# Swapping side chains on a minibinder for MerR

The target is MerR, the mercuric resistance operon regulatory protein of Gammaproteobacteria, and the starting design is a helical minibinder of 67 residues.

Target sequence: MHYTISEAGRRAGCPAVTIRYYERIGLLPQPARGTNGYRYYTGADVERLAFVVRARELGFGLSDIGELLALAAHHDQPCQAVDEKIAGQLAAVRERIEQLTALQARLERLQAACNGRHPIDQCGILAALSPEATTAGQ

Starting design: GFEEARRALDEAERRGDRESFEAFERAMQEVEEEADRRGGPDASDEVVDSEEFADLMKYKLELPQRQ

Computed backbone of the complex, before any changes:
Amino acid sequence: MHYTISEAGRRAGCPAVTIRYYERIGLLPQPARGTNGYRYYTGADVERLAFVVRARELGFGLSDIGELLALAAHHDQPCQAVDEKIAGQLAAVRERIEQLTALQARLERLQAACNGRHPIDQCGILAALSPEATTAGQ
Amino acid sequence: GFEEARRALDEAERRGDRESFEAFERAMQEVEEEADRRGGPDASDEVVDSEEFADLMKYKLELPQRQ
Repeated sequence: MHYTISEAGRRAGCPAVTIRYYERIGLLPQPARGTNGYRYYTGADVERLAFVVRARELGFGLSDIGELLALAAHHDQPCQAVDEKIAGQLAAVRERIEQLTALQARLERLQAACNGRHPIDQCGILAALSPEATTAGQ
Repeated sequence: GFEEARRALDEAERRGDRESFEAFERAMQEVEEEADRRGGPDASDEVVDSEEFADLMKYKLELPQRQ
């Protein structure tokens, strides 16, 4: 079974323009052409594309994804290289969680300070968010 | 059509915002679907091969996930 670029894109959750870009930059191989000249994609091509889509959702950059694809293609390579990529991404996720947790705590403090029961011109939250906060005070 | 996708690409390059890029993506999806039904196999090649397209996709791929 083979698919057009639109069908492959729908199955993998990837816009056709993005598939074409990945092919242009060499992240994905150039597709085969049918006798009618159309690009066609096999089930293996769709699986590879879905792999790229999922890796992007996990926050991997395109260079890392290319390395992951190369590792997956060589079944005899040790898993240590993949483990290192995953560990790096996990560390980045943990750092982002810490940043978001700190942001949550700051927003909770602002919310508690105002609680929404004042006229808008007395709201410290809006004053703190204003680009002119240092001139307007709190 | 192809001209619509080209205009959408030009507008996305000019504005550089998510909304205009999403409009380009929709226009390109329509071109590829028409190619599946009506057009030739290379219908989007002029647009995809342009430097404008490459610049926009590079810009898009530097955005946070969540499109």

Every structure here is a prediction, and every change in binding is a computational model's judgment of a predicted interface, with nothing measured.

The binder initially leans on the target with its second, third and fourth helices. In helix 2, F24 and M28 rest on target V17, while E32, E33 and D36 reach toward the target's N-terminal region. Helix 3 meets a group of arginines: D42 pairs with target R33, D45 pairs with target R20 and R39, and the backbone from V48 to S50 hydrogen-bonds to target R24. In helix 4, F53, M57 and L61 cover a patch formed by target V17, T18 and Y21.

All swaps are in the binder. Each mutant is built on the baseline, the best design so far, and compared with it.

## D45→A

D45, in helix 3, forms salt bridges with target R20 and R39. With alanine there, predicted binding is weaker and the binder has no reliable placement. A methyl group cannot pair with arginine, so the lost charge is the likely cause. D45 stays.

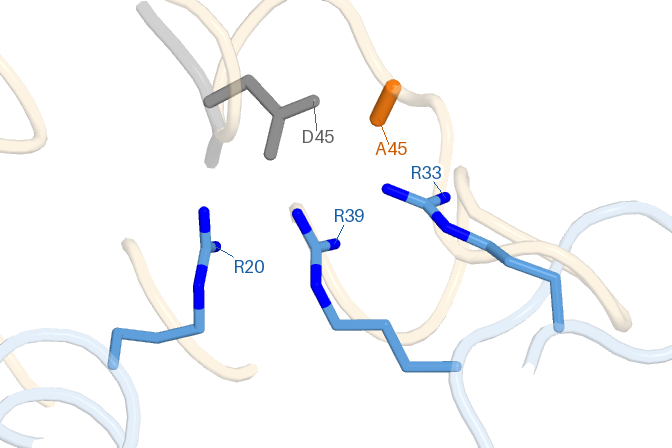
D45→A overlaid on the earlier pose by target R20, R33 and R39, with the old side chain gray, the new one orange and target residues blue. Dashes in these pictures mark polar contacts in a single prediction; only those that persist from model to model count as bonds in the text.

## D36→R and P64→L

D36, in helix 2, hydrogen-bonds to target T4 and S6, while P64, in helix 4, has no lasting contact. The double mutant has stronger predicted binding and becomes the baseline.

R36 lies against target Y38, and L64 grazes target R56. Binder Q29 picks up target V17, and E32 leaves target I5 and A16. Arginine can stack on an aromatic ring, and leucine suits a helix better than proline, so either swap could be responsible.

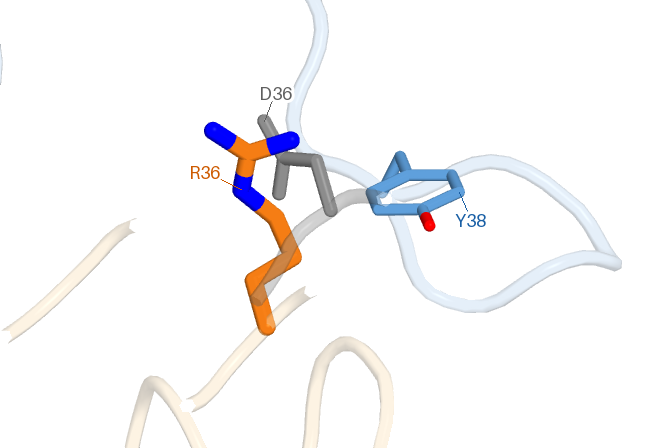
D36→R beside target Y38, with the old binder overlaid on the new pose.

## M28→E

M28, in helix 2, now only brushes target V17. Glutamate makes predicted binding much weaker, leaving the pose uncertain. Even a light contact may need to be nonpolar, since a carboxylate next to valine gives up water without gaining a partner. The baseline keeps M28.

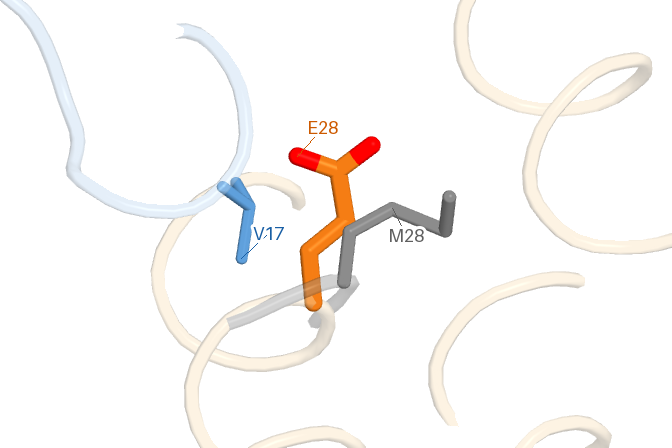
M28→E next to target V17.

## S20→A

Binder S20 sits in helix 2 without a regular target contact. Predicted binding weakens with alanine, and no dependable pose emerges. The contacts do not explain this, though the serine might support the binder's own fold. It is retained.

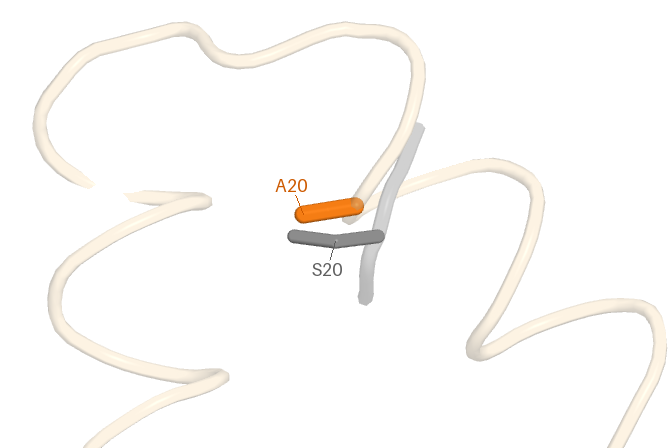
S20→A overlaid on the earlier pose, with no target residue near enough to draw.

## E25→D and V48→P

E25, in helix 2, rests on target P15. V48, in helix 3, lies against target R20 and hydrogen-bonds through its backbone to target R24. Together the swaps give far weaker predicted binding and no trustworthy pose, so neither is kept. Proline could distort helix 3, and aspartate may be too short to reach P15, but their effects cannot be separated.

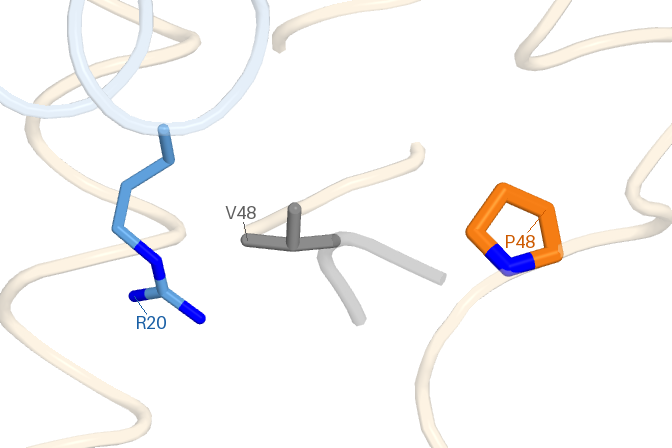
V48→P overlaid on the earlier pose near target R20.

## L64→Y

L64 makes only glancing contact with target R56. Predicted binding is much weaker with tyrosine, and the binder's position becomes doubtful. The larger ring may fit poorly at this end of helix 4, although so light a contact offers little explanation. Leucine remains.

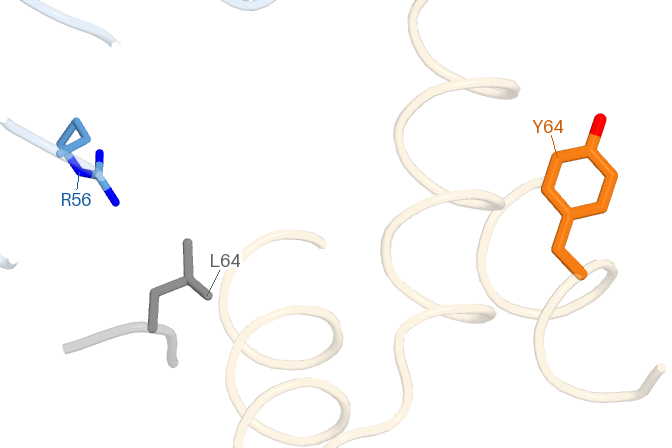
L64→Y overlaid on the earlier pose near target R56.

## Q29→D and S50→E

Q29, in helix 2, touches target V17. S50, in the loop after helix 3, makes a backbone hydrogen bond to target R24. This mutant's predicted binding is far weaker, with no well-defined pose, and it is set aside. Aspartate may be unwelcome beside the nonpolar valine, or glutamate may unsettle the loop.

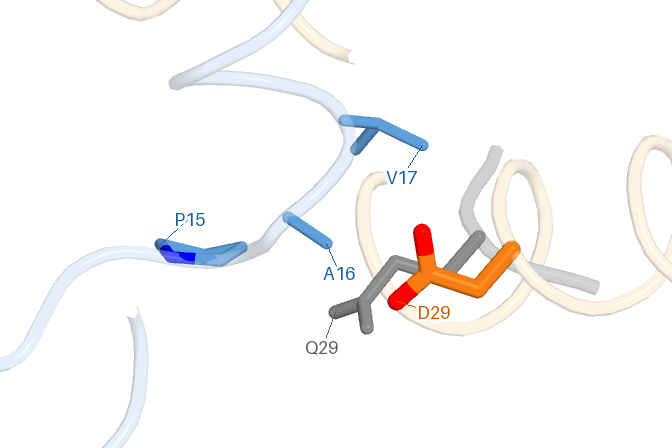
Q29→D overlaid on the earlier pose by target P15, A16 and V17.

## E32→A

E32, in helix 2, contacts target V17 and forms a salt bridge with target R20. Trimming it to alanine leaves predicted binding about the same. A32 just skims both residues, which suggests this salt bridge is dispensable, perhaps because binder D45 also pairs with R20. The baseline keeps E32.

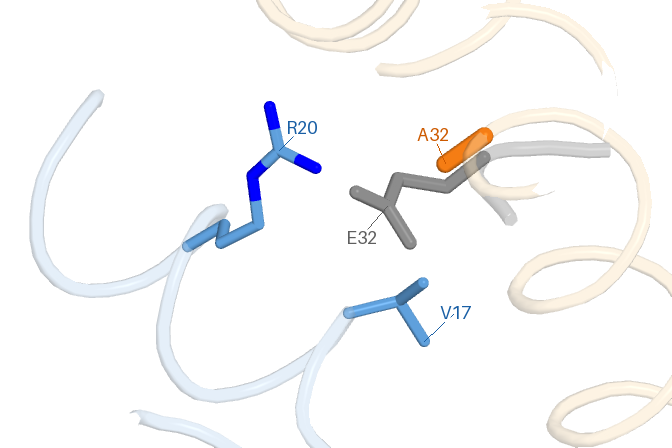
E32→A with target V17 and R20.

## D49→E

D49, in helix 3, holds target R24 through a backbone hydrogen bond. Lengthening it to glutamate gives stronger predicted binding, and E49 joins the baseline.

The backbone bond persists, while binder R36 loses target Y38 and binder D45 loses a salt bridge it had acquired with target R33. These changes do not account for the gain. Glutamate favors helices more than aspartate does, so it may steady the backbone that R24 recognizes.

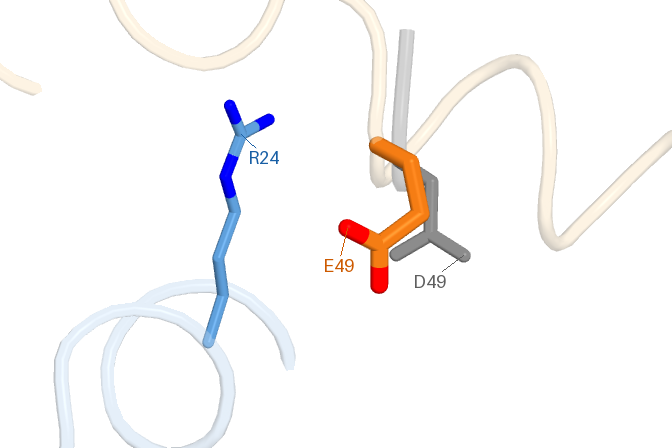
D49→E beside target R24.

## K60→Y

K60, in helix 4, lightly touches target T18. Predicted binding is stronger with tyrosine, so this swap is carried forward too.

Y60 itself only skirts target P15 and T18. Elsewhere, binder M28 and M57 gain packing against target V17, and binder L61 against target R56. The ring may help seat these nonpolar side chains, and removing a positive charge could also suit such an arginine-rich surface.

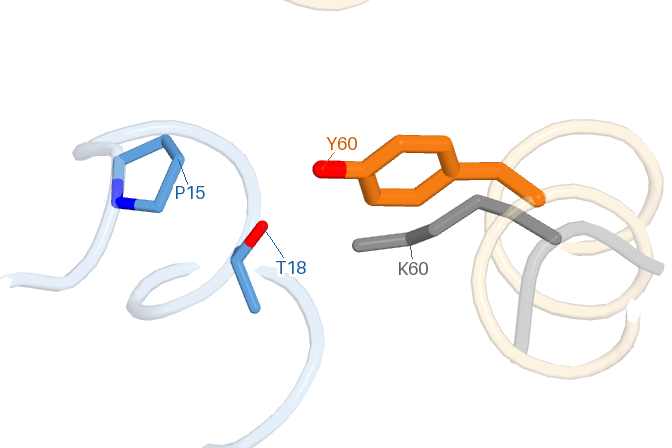
K60→Y near target P15 and T18.

## S50→Q and L61→D

S50 hydrogen-bonds through its backbone to target R24. L61, in helix 4, nestles against target Y21 and R56, with a backbone hydrogen bond to the latter. The pair makes predicted binding much weaker and is dropped.

Q50 preserves the bond to R24. D61 gains a salt bridge with R56 but gives up leucine's packing, and binder Q65 loses its hold on target R56 and G59. The ion pair is probably poor compensation for covering Y21, though Q50 may share the blame.

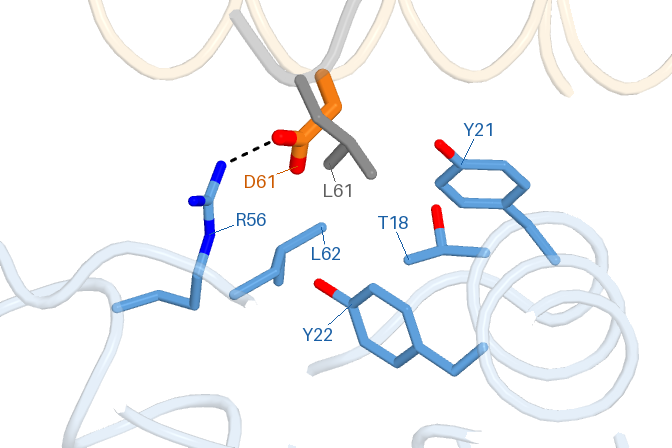
L61→D among target T18, Y21, Y22, R56 and L62.

## V31→L

V31, in helix 2, has no consistent contact with the target. Leucine leaves predicted binding far weaker. L31 makes no regular contact either, yet the binder docks differently. The extra bulk may shift how the binder's own helices pack, so the effect would be indirect. V31 stays.

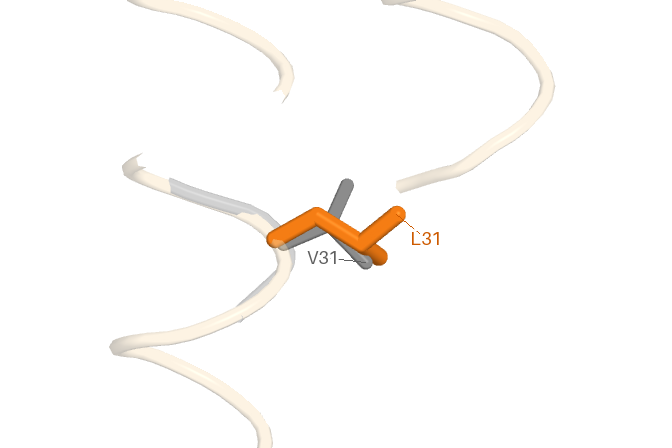
V31→L with the old binder overlaid on the new pose and no target residue close enough to draw.

## E25→Y

E25 lies against target P15. With tyrosine in its place, predicted binding is weaker. Y25 still rests on P15, and aromatic rings often pair well with proline, so the contacts give no clear reason. The baseline holds on to glutamate.

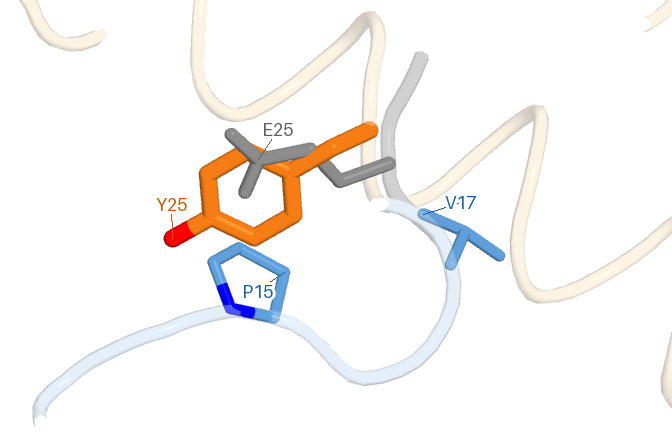
E25→Y beside target P15 and V17.

## D45→P and E49→K

In this baseline, D45 forms salt bridges with target R20, R33 and R39, and the backbone of E49 binds target R24. Predicted binding becomes much weaker, and both swaps are discarded.

P45 merely brushes R20, while K49 keeps the backbone bond. Losing the salt bridges is a likely cause, in line with D45→A. However, the mutant also puts proline in a helix and a positive charge near R24, and either could add to the cost.

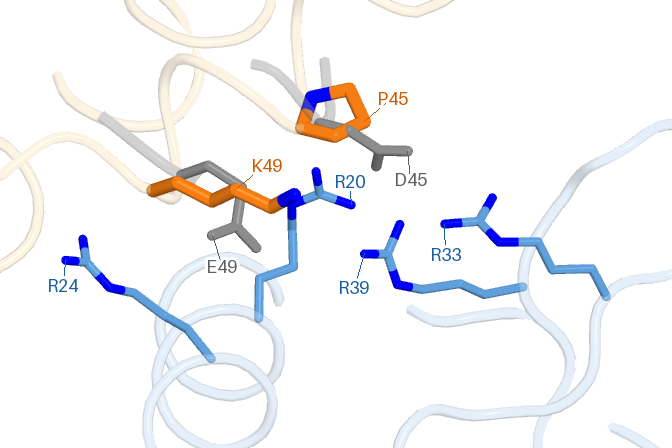
D45→P and E49→K with target R20, R24, R33 and R39.

## R37→E

Binder R37, in helix 2, does not steadily touch the target. Reversing its charge leaves predicted binding essentially unchanged. E37 finds no partner either, which probably explains the tolerance. The baseline stands.

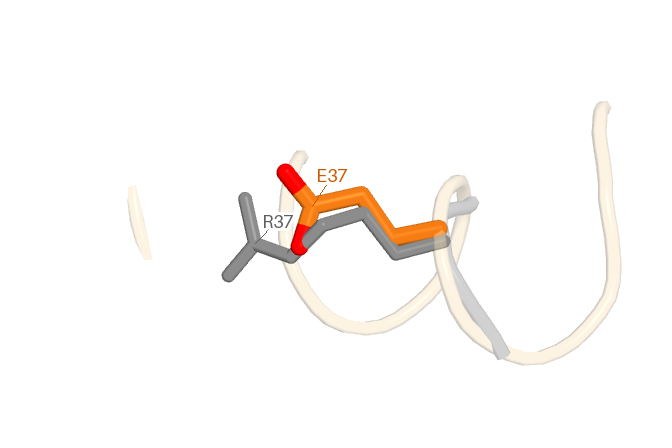
R37→E, with no target residue within drawing range.

## R36→W and K58→M

Binder R36 now sits close to the like charges of target R20 and R39. K58, in helix 4, grazes target Y21. Predicted binding comes out about level, so neither swap is adopted.

W36 removes the like-charge pairing and packs against target Y38, while M58 touches Y21 as lightly as lysine did. Binder E32 gains packing on target R20, but Q29 loses target V17, so gains and losses may cancel.

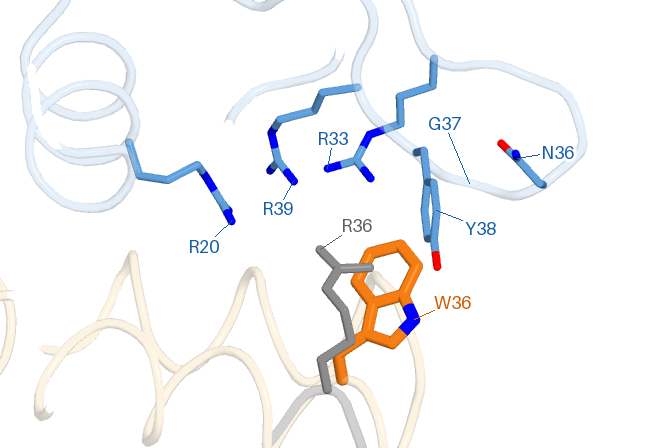
R36→W among target R20, R33, N36, G37, Y38 and R39.

## R36→Y and R37→E

This mutant replaces binder R36, near target R20 and R39, along with its noncontacting neighbor R37. Predicted binding hardly moves, and the baseline is unchanged.

Y36 skims target Y38, E37 has no steady partner, and binder Q29 again loses target V17. Since R37→E alone makes little difference, relieving the like charges at position 36 seems to offer no net benefit.

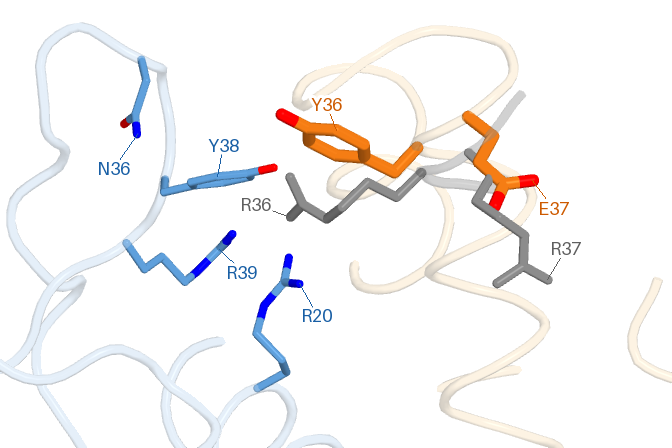
R36→Y and R37→E with target R20, N36, Y38 and R39.

## L64→Y with E49 and Y60 in place

L64 still only grazes target R56 when this swap returns on the updated baseline. Predicted binding is weaker, though by less than before. This time the binder has a definable pose, with Y64 brushing R56 much as leucine does. The ring apparently adds bulk without useful contact, and L64 stays.

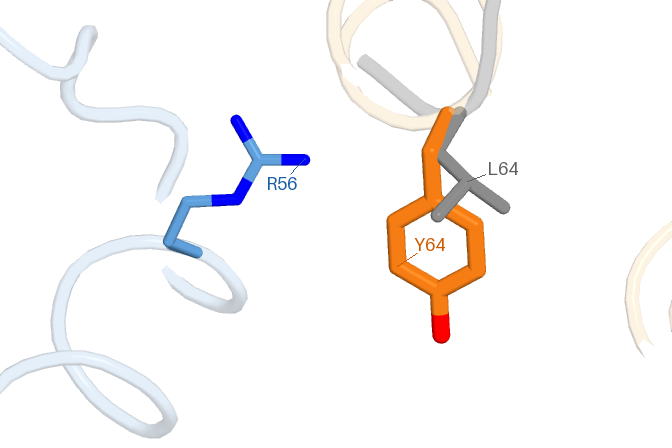
L64→Y beside target R56.

## E32→R

E32 forms a salt bridge with target R20. Arginine makes predicted binding far weaker, and no convincing pose remains. Because alanine was tolerated on an earlier baseline, the lost bridge is unlikely to be the whole reason. A long, positive side chain probably repels or crowds R20. E32 is kept.

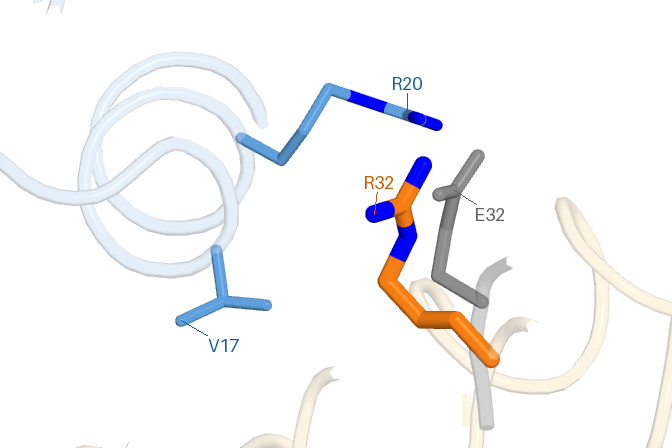
E32→R near target V17 and R20.

## The resulting design

The best design carries D36→R, P64→L, D49→E and K60→Y. Its predicted binding is much stronger than the starting design's, and its interface is modelled with confidence.

Final design: GFEEARRALDEAERRGDRESFEAFERAMQEVEEEARRRGGPDASDEVVESEEFADLMKYYLELLQRQ

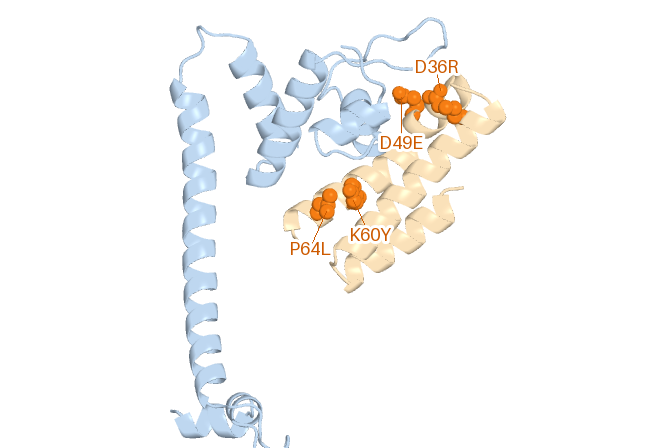
The final complex, with the target pale blue, the binder pale orange and the side chains that differ from the start as orange spheres.

## What this target wants

The predictions favor negative charge facing the target's arginines. Binder D45 is central, pairing with target R20, R33 and R39, while binder S44 adds a hydrogen bond to R20. Position 32 accepts glutamate or alanine, but arginine is strongly disfavored. The backbone of binder residues 48 to 50 holds target R24, with glutamate preferred over aspartate at 49. Both mutants that put proline into helix 3 fare badly, though each carries another swap.

Over target V17, T18 and Y21, the predictions favor nonpolar cover, supplied by binder M28, F53, M57 and L61. Mutants with an acid at 28, 29 or 61 all have much weaker predicted binding, although only M28→E is isolated. At the margins, binder Q65 hydrogen-bonds to target R56 and G59. Tyrosine is favored over lysine at binder position 60, but loses to glutamate at 25 and leucine at 64, so a larger ring is no general improvement.

Binder position 37 tolerates either charge, and 36 appears to accept arginine or an aromatic ring. Lack of contact does not make a position free to change, however: the predictions favor leaving binder S20 and V31 as they are.